Editing a nanobody against a Rhodococcus protein

The target is a carboxypeptidase regulatory-like domain-containing protein from Rhodococcus, possibly just one domain of it.

Target sequence: MTQLRIVVPEDFIMDGMASIPEVGDRVGYLLQFQEGRPQANPEMSNRVLARVEVLNEGRLSAGRIDPSGTSHPGTYSMQLHGDGWRAYFRSSRLYQDTATLTGTFGAGWPGVIPIDTETTGVVTRCQLITRVSYPDSAGRHTQPSTDTLGPVPEGQKGFRLGLVPVGPAPQGASGWVAMSPPQDGPWTREAGILVELETSAPQPH

Starting nanobody, numbered sequentially along the chain: QVQLVESGGGLVQAEGSLRLSCLVSGDVSGILSMGWYRQAPGKQREFVARIFDNDTTYYADSVRGRFTISKDNSKKTLYLQMGSLQPEDTAVYYCRLTGSFRYWGQGTQVTVSS

Modelled complex:
């Protein structure tokens, strides 16, 4: 059995693709894997050994230019196969055979993840991911901060994404109002759930 | 700084149609998807529709088949075509961007009379 740390983004949950799980729940996610970044929170990272299945005959995808005019080079597409898990993986480096990789698993949408990488397991821990950013001299929040982890508050169903309740909540209701980032102080927002998942081979049928 | 401006809301009779627009301005690098949410009085904000950069779409069950999300990246505009509107669709509709940063619009009111 393998323990995975999986980022379940807040919008994945708020869109109804998943709920915030509880310890002991059996869940399944389509997984993607992204190699670690130098400032990544190590508690959100996984070090894995995987067999690499090269996709698209090892062709580099076409590059693209995003709406801001920034050029993004193409990537290699691969499927990672681990003990009880699979993940979609894109990288500027073509891995083959077996690789030891460090990075982040994320839950993703069918169609955005182009292959079936569903991984199932039992939830062993849930942590709330909180992101804090600071404004630059012009009041803009363009520099990401390190994510922090904490307990999931009891009964939480949604996320504070710069949203706040609209006034005093009516009995039995909750309201959220979008907020702009503050121009002169930190902006704290909830980014999702870090799920620790104990994977096991599916029962043979 | 990213700004989102919704428009196209209003009063419409049941079975009518509306088209909402969301104009995005500012630096949008790092945006992975765009979507619509709505909030009726006394209720939680709920998901309506989402479109990803690769044009994959998702809809809430309550609007599937009646609403269509689309985007025009050259105009930095997100659309929601709403058809077969019912009084239960009455809400403030919010545009949202998701990616490295998450942004919300101020909302546009849609009111469906019977």
């Amino acid at each position: 059995m393998t323990q995975l740390r999986i980022v379940v983004p807040e919008d994945f949950i708020m869109d109804g693709m998943a709920s915030i799980p509880e310890v002991g729940d059996r869940v399944g996610y389509l997984l993607q894997f992204q190699e670690g970044r130098p400032q990544a929170n190590p508690e959100m990272s996984n070090r894995v050994l995987a067999r690499v299945e090269v996709l698209n005959e090892g062709r580099l995808s076409a590059g693209r230019i995003d709406p801001s005019g920034t050029s993004h080079p193409g990537t290699y597409s691969m499927q990672l196969h681990g003990d009880g898990w699979r993940a979609y993986f894109r990288s500027s480096r073509l891995y083959q055979d077996t690789a030891t990789l460090t990075g982040t698993f994320g839950a993703g949408w069918p169609g955005v993840i182009p292959i079936d990488t569903e991984t199932t397991g039992v939830v062993t821990r849930c942590q709330l991911i909180t992101r804090v950013s600071y404004p630059d001299s012009a009041g803009r929040h363009t520099q990401p901060s390190t994510d922090t982890l904490g307990p999931v508050p009891e009964g939480q169903k949604g996320f504070r994404l710069g949203l706040v309740p609209v006034g005093p909540a009516p009995q039995g209701a909750s309201g959220w109002v979008a907020m702009s980032p503050p121009q002169d102080g930190p902006w704290t927002r909830e980014a999702g759930i870090l799920v620790e998942l104990e994977t096991s081979a599916p029962q043979p049928h | 700084q990213v700004q989102l401006v919704e428009s196209g809301g209003g009063l419409v009779q049941a079975e009518g149609s509306l088209r909402l627009s969301c104009l995005v301005s500012g630096d949008v690098s790092g945006i992975l998807s765009m979507g619509w949410y709505r909030q009726a009085p006394g209720k939680q904000r709920e998901f309506v529709a989402r479109i990803f950069d690769n044009d994959t779409t998702y809809y809430a069950d309550s609007v599937r088949g009646r609403f269509t999300i689309s985007k025009d990246n050259s105009k930095k505009t997100l659309y929601l075509q709403m058809g077969s509107l019912q009084p239960e669709d009455t809400a403030v509709y919010y545009c949202r961007l998701t990616g490295s940063f998450r942004y919300w619009g101020q909302g546009t009111q849609v009111t469906v009379s019977s």

Every structure and binding effect described here is a computed prediction, and nothing has been measured.

1. We begin with T56L and R102T, which leave the nanobody about as likely to bind, by the model. In CDR2, Leu56 rests against the target's Gly111 and Val112, just as threonine does. In CDR3, Arg102 forms a salt bridge with the target's Glu10 but also lies near the like charge of its Arg131. Threonine gives up both, so perhaps an attraction and a repulsion cancel. The pose shifts, and the starting design remains the running best.

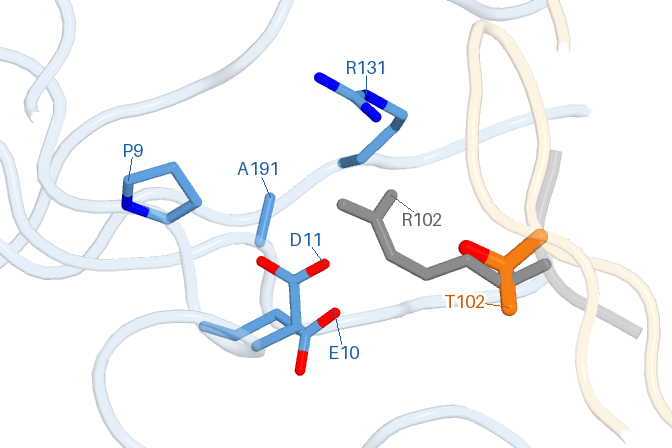
R102T beside the target's Glu10, Asp11 and Arg131, with the old side chain in gray, the new one in orange and target residues in blue. Each close-up shows one of several predicted models, with close polar atoms joined by dashes; some don't hold up in repeat predictions, and the text doesn't count them.

2. Next come N54D and F101Y, and predicted binding becomes far less likely. In the running best, Asn54 of CDR2 hydrogen-bonds to the backbone of the target's Gly111, while Phe101 of CDR3 lies against the target's His141, Thr142 and Gln143. The model cannot place the variant reliably. Aspartate lacks asparagine's donor group, and tyrosine brings a hydroxyl that needs room and a partner. Either could be responsible, and we keep neither.

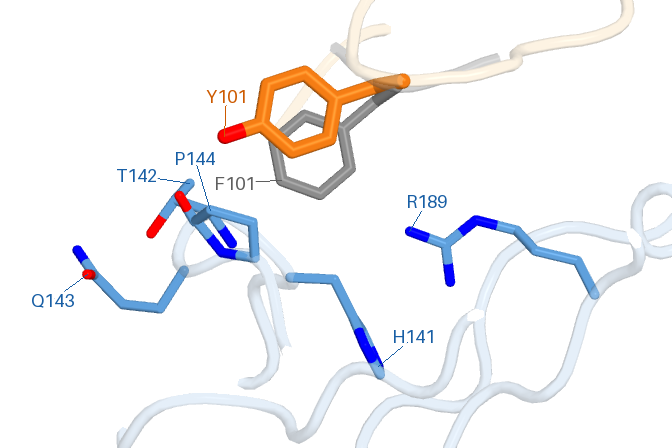
F101Y, laid onto the earlier design's pose, near the target's His141, Thr142 and Gln143.

3. With T98Y and S100D, both in CDR3, the model finds the nanobody more likely to bind. Thr98 only grazes the target's Asp11, whereas tyrosine lies against Asp11 and Asp15 and hydrogen-bonds to Asp15. Ser100 has no lasting contact, and aspartate just brushes the target's Arg189. Elsewhere, the binder's Arg50 trades its packing against Asp11 for the target's Trp109, while the binder's Val28 and Trp104 pick up Ser68 and Trp176, respectively. The tyrosine looks like the larger contribution, though this step cannot separate the edits. Both enter the running best.

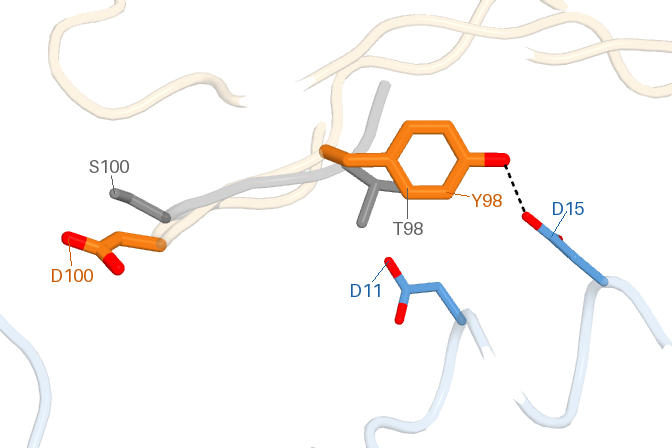
T98Y and S100D, with the target's Asp11 and Asp15.

4. Now we try Y98W alone, and the design is less likely to bind, by the model. Tryptophan still meets the target's Asp11 but loses both the packing and the hydrogen bond with Asp15. The pose moves, and the new contacts of the binder's Val28 and Trp104 disappear. A bigger aromatic ring apparently cannot replace a well-placed hydroxyl, so Tyr98 stays.

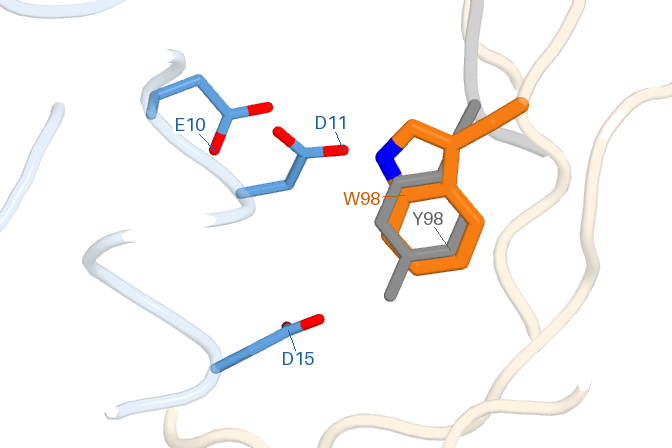
Y98W beside the target's Glu10, Asp11 and Asp15.

5. The CDR2 edits F52Y and D53N make binding far less likely in the model. Phe52 sits against the target's Trp109 and Val112, and Asp53 forms a salt bridge with the target's Arg64. The variant has no dependable placement from which to read contacts. A hydroxyl may suit that hydrophobic patch poorly, and asparagine lacks the charge for a salt bridge, but the two effects cannot be told apart. The running best is unchanged.

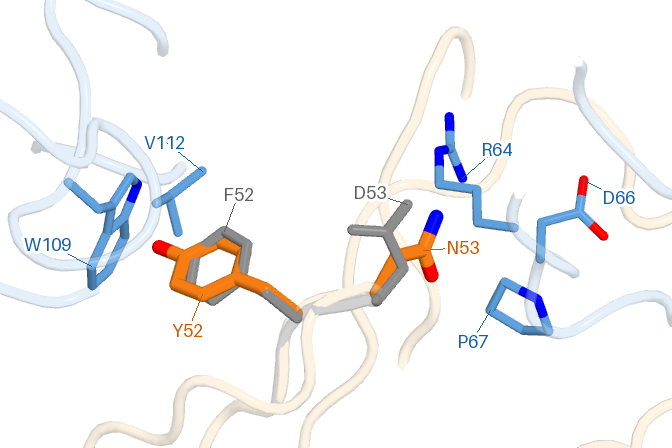
F52Y and D53N, laid onto the earlier design's pose, with the target's Arg64, Trp109 and Val112.

6. When we pair R50I with Y58F, again in CDR2, the modelled chance of binding drops sharply. Arg50 bridges to the target's Asp11 and Asp15 and leans on its Trp109. Tyr58 lies against the target's Met17, Trp109 and Pro110 and hydrogen-bonds to the Pro110 backbone. The edits remove the charge and the hydroxyl, and no trustworthy complex emerges. Leaving the acidic residues without their arginine is a plausible cause, though it is not tested alone. We discard both edits.

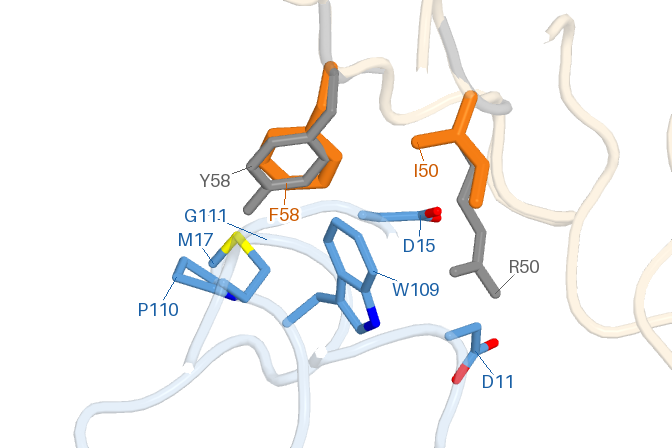
Y58F and R50I, laid onto the earlier design's pose, with the target's Asp11, Asp15, Met17, Trp109 and Pro110.

7. R96Q and Y103F, both in CDR3, give a design that the model considers far less likely to bind. Arg96 forms a salt bridge with the target's Glu10, and Tyr103 rests on the target's Pro181. With the edits, the binder's position is uncertain. Phenylalanine keeps a ring that could cover proline, whereas glutamine cannot balance glutamate's charge. Suspicion therefore falls on R96Q, without proof, and neither edit is kept.

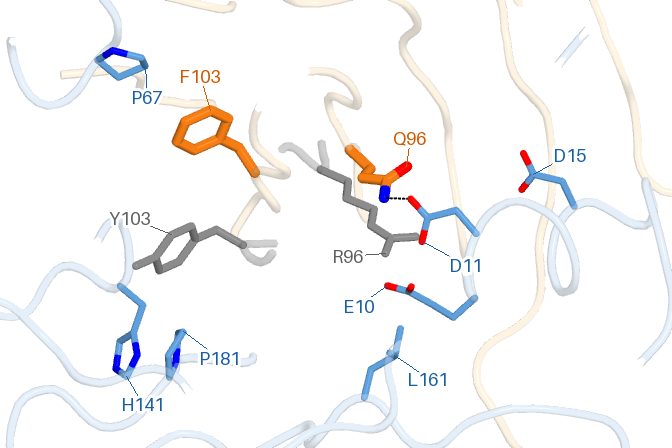
R96Q and Y103F, with target residues including Glu10 and Pro181.

8. This step is Y98R, and the nanobody comes out less likely to bind, by the model. Arginine looks natural beside acidic residues, and it does form a salt bridge with the target's Asp11. But it abandons Asp15, the pose shifts, and the binder's Val28 and Trp104 lose their contacts with Ser68 and Trp176. Reaching Asp15 seems to matter more here than adding charge. We stay with tyrosine.

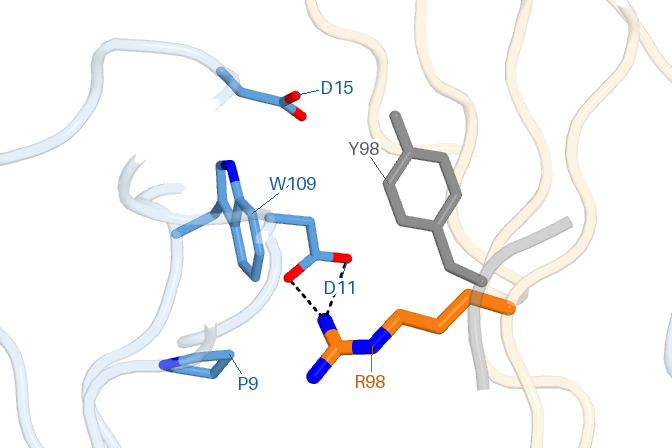
Y98R beside the target's Asp11, Asp15 and Trp109.

9. Then comes Y103R, which the model makes more likely to bind. Arginine rests against the target's Pro181, as tyrosine does, and the pose adjusts. The binder's framework Tyr37 gains the target's Met14, and Phe101 takes over Ser68 from Val28. Meanwhile the binder's Asp53 loses its salt bridge to Arg64, and its Asn73 leaves Pro67. The gain belongs to this edit, although the contacts do not clearly explain it. Arg103 joins the running best.

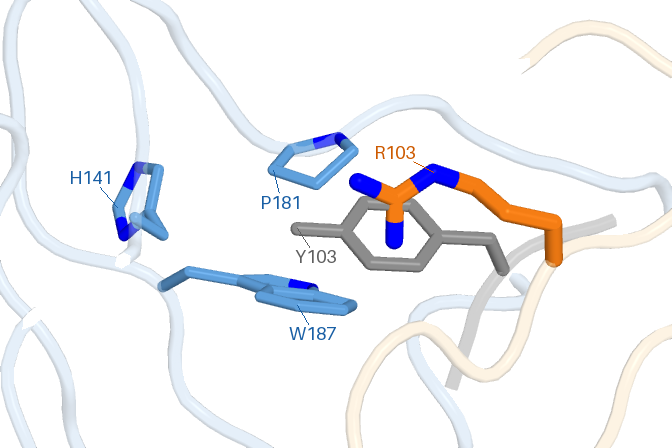
Y103R near the target's His141, Pro181 and Trp187.

10. With F52D, binding is far less likely, by the model. The phenyl ring that covers the target's Trp109 and Val112 gives way to a short, charged side chain, and the model finds no convincing arrangement. Aspartate probably covers too little of this patch and pays a price for shedding water there. Phe52 is retained.

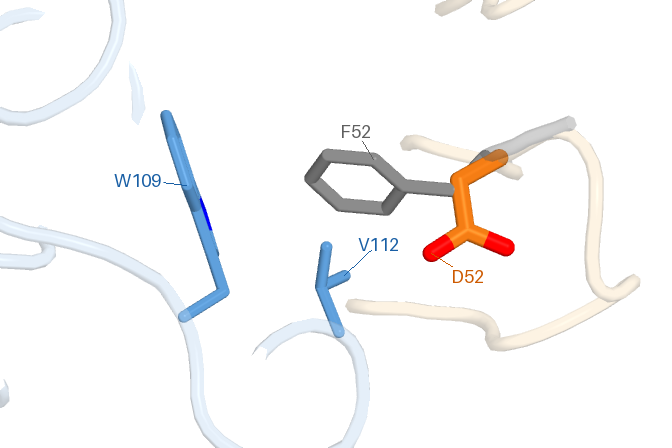
F52D, laid onto the earlier design's pose, beside the target's Trp109 and Val112.

11. Y98N leaves the design much less likely to bind in the prediction. Asparagine only skims the target's Asp11 and no longer reaches Asp15. As the pose shifts, some earlier contacts return, including the salt bridge from the binder's Asp53 to Arg64, while Phe101 leaves Ser68. These exchanges do not make up the loss. A polar group seems to need tyrosine's length and shape behind it, and the running best stands.

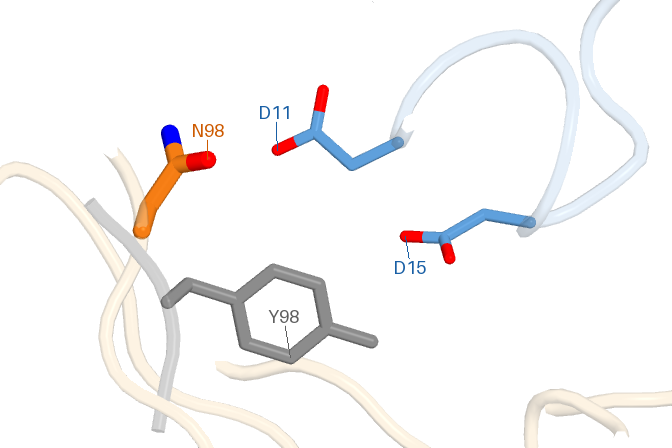
Y98N with the target's Asp11 and Asp15.

12. Y58I together with F101S makes no real difference to how likely the design is to bind, by the model. Ile58 keeps the target's Trp109 but loses Met17 and Pro110, including the backbone hydrogen bond. Ser101 gives up the target's Ser68, and the binder's Asn54 loses its bond to Gly111. The contacts do not explain this tolerance, but it suggests that neither ring is essential, and it points further toward R50I in step 6. We keep the running best.

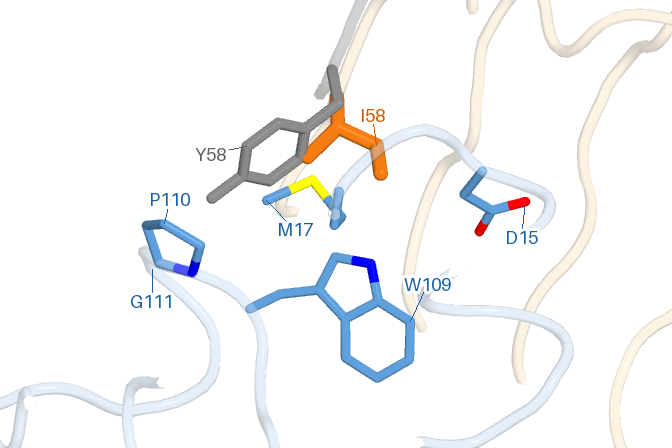
Y58I among the target's Met17, Trp109 and Pro110.

13. After S29N and T56Y, the modelled likelihood of binding is much the same. In CDR1, position 29 exchanges glancing contacts with the target's Ile65 and Gly69 for another with Pro67. Thr56 by now only brushes the target's Pro110, Gly111 and Val112, and tyrosine settles against Gly111. The binder's Tyr58 switches its hydrogen bond from the backbone of Pro110 to that of Gly16. These look like even trades, and neither edit is carried forward.

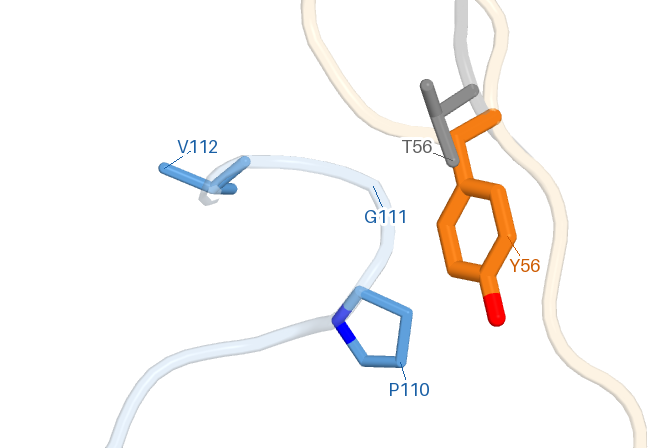
T56Y beside the target's Pro110, Gly111 and Val112.

14. The model rates L32K, in CDR1, about as likely to bind as the running best. Leucine hardly reaches the target's Pro67, and lysine finds no lasting partner. The pose shifts, and the binder's Tyr37, Phe101 and Arg103 lose their packing against Met14, Ser68 and Pro181, respectively. Position 32 seems peripheral, and those contacts may count for little. The leucine stays.

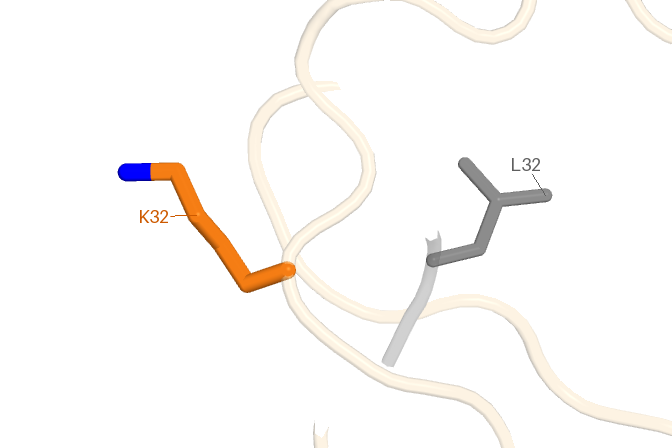
L32K, with the old binder laid onto the new pose and no target residue near enough to draw.

15. Combining F52M with F101H makes the nanobody far less likely to bind, by the model. Methionine still touches the target's Trp109 and Val112, while His101 loses Ser68. The pose changes: the binder's Tyr37 leaves Met14, and its framework residues Tyr94, Trp104 and Gln106 meet the target's Trp176, Leu161 and Ala178, respectively. Since serine is tolerated at position 101 in step 12, the flexible methionine may be a poor substitute for a flat ring, though histidine could bring its own cost. Both edits are dropped.

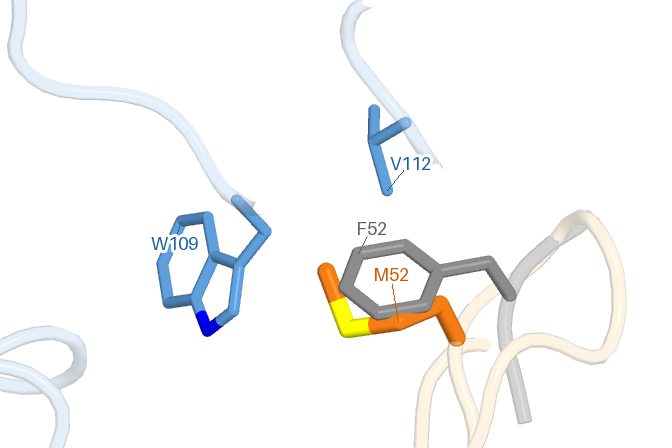
F52M against the target's Trp109 and Val112.

16. Y98D and D100S, the latter restoring the original serine, greatly reduce the predicted likelihood of binding. Asp98 loses tyrosine's hold on the target's Asp15 and puts a negative charge next to its Asp11. Position 100 has no lasting contact before or after. In the shifted pose, the binder's Arg102 moves away from Arg131 and bridges to Asp11, while Tyr37 and Phe101 lose packing. The missing tyrosine and the repulsion offer the likeliest explanation, and we keep neither edit.

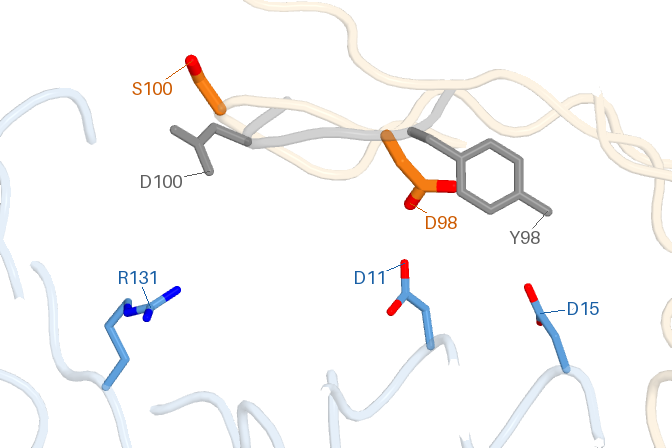
Y98D and D100S, with the target's Asp11, Asp15 and Arg131.

17. With T56W and R102G, the design is more likely to bind, by the model. Where threonine makes only light contact, tryptophan spreads across the target's Trp109, Pro110 and Gly111. Glycine gives up Arg102's salt bridge to the target's Glu10, along with its repulsion from Arg131. The pose shifts, and the binder's Asp100 gains a backbone hydrogen bond to the target's Arg189. In exchange, the binder's Arg50 leaves Trp109, Tyr58 loses its bond to Pro110, and Phe101 leaves Ser68. The broad indole ring and the relieved repulsion may both help, but neither edit is tested alone. Both enter the running best.

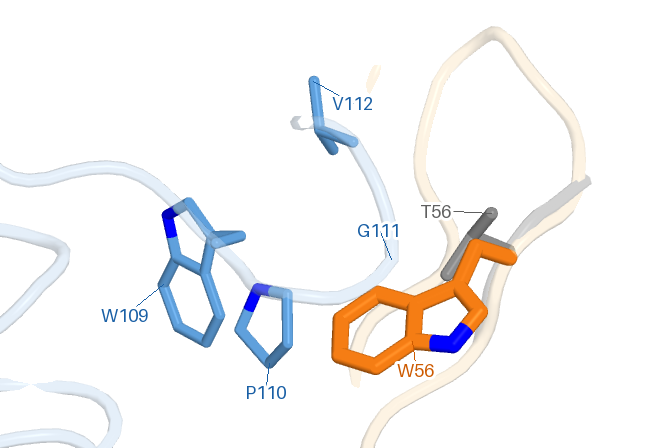
T56W beside the target's Trp109, Pro110, Gly111 and Val112.

That gives us the best design overall, carrying T56W, T98Y, S100D, R102G and Y103R. By the model it is far more likely to bind than the starting nanobody, and its interface is predicted with confidence.

Final nanobody: QVQLVESGGGLVQAEGSLRLSCLVSGDVSGILSMGWYRQAPGKQREFVARIFDNDWTYYADSVRGRFTISKDNSKKTLYLQMGSLQPEDTAVYYCRLYGDFGRWGQGTQVTVSS

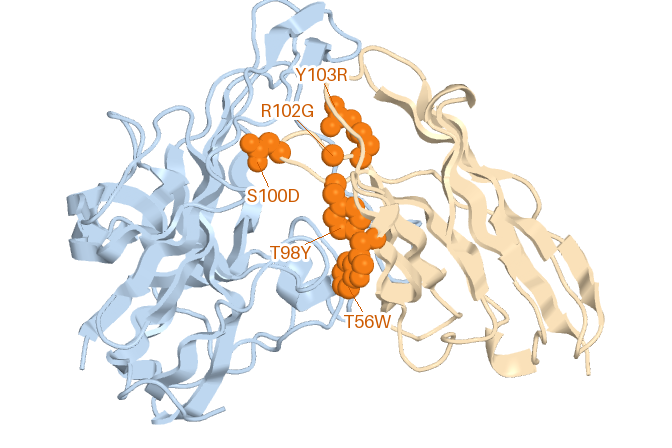
The whole final complex, with the target in pale blue, the binder in pale orange and the side chains that differ from the start as orange spheres.

So what does this target want from a binder? The predictions favor, first, partners for its acidic helical stretch of Glu10, Asp11 and Asp15. The binder's Arg96 pairs with Glu10 and its Arg50 with Asp11 and Asp15, although each is only ever replaced alongside another edit. The clearest preference is for Tyr98, which lies against those aspartates and hydrogen-bonds to Asp15. Tryptophan, arginine and asparagine all do worse there. From the framework, Tyr37 and Phe47 also engage Asp15, but they are not varied.

Second, the predictions favor hydrophobic cover from CDR2 over the target's loop from Trp109 to Val112. That means phenylalanine at binder position 52, with tryptophan at 56 in the best design. Position 58 appears more forgiving.

Third, beside the target's Arg131 and Arg189, the favored combination is Asp100, which ends up in a salt bridge with Arg131, and an uncharged Gly102. Arginine is preferred to tyrosine at binder position 103, next to the target's Pro181.

The predictions weigh against a charge on the hydrophobic patch at binder position 52, a short or acidic side chain at 98, and edits that strip away Arg50 or Arg96. They also give no assurance that an edit is safe because it looks conservative, or helpful because it adds a salt bridge.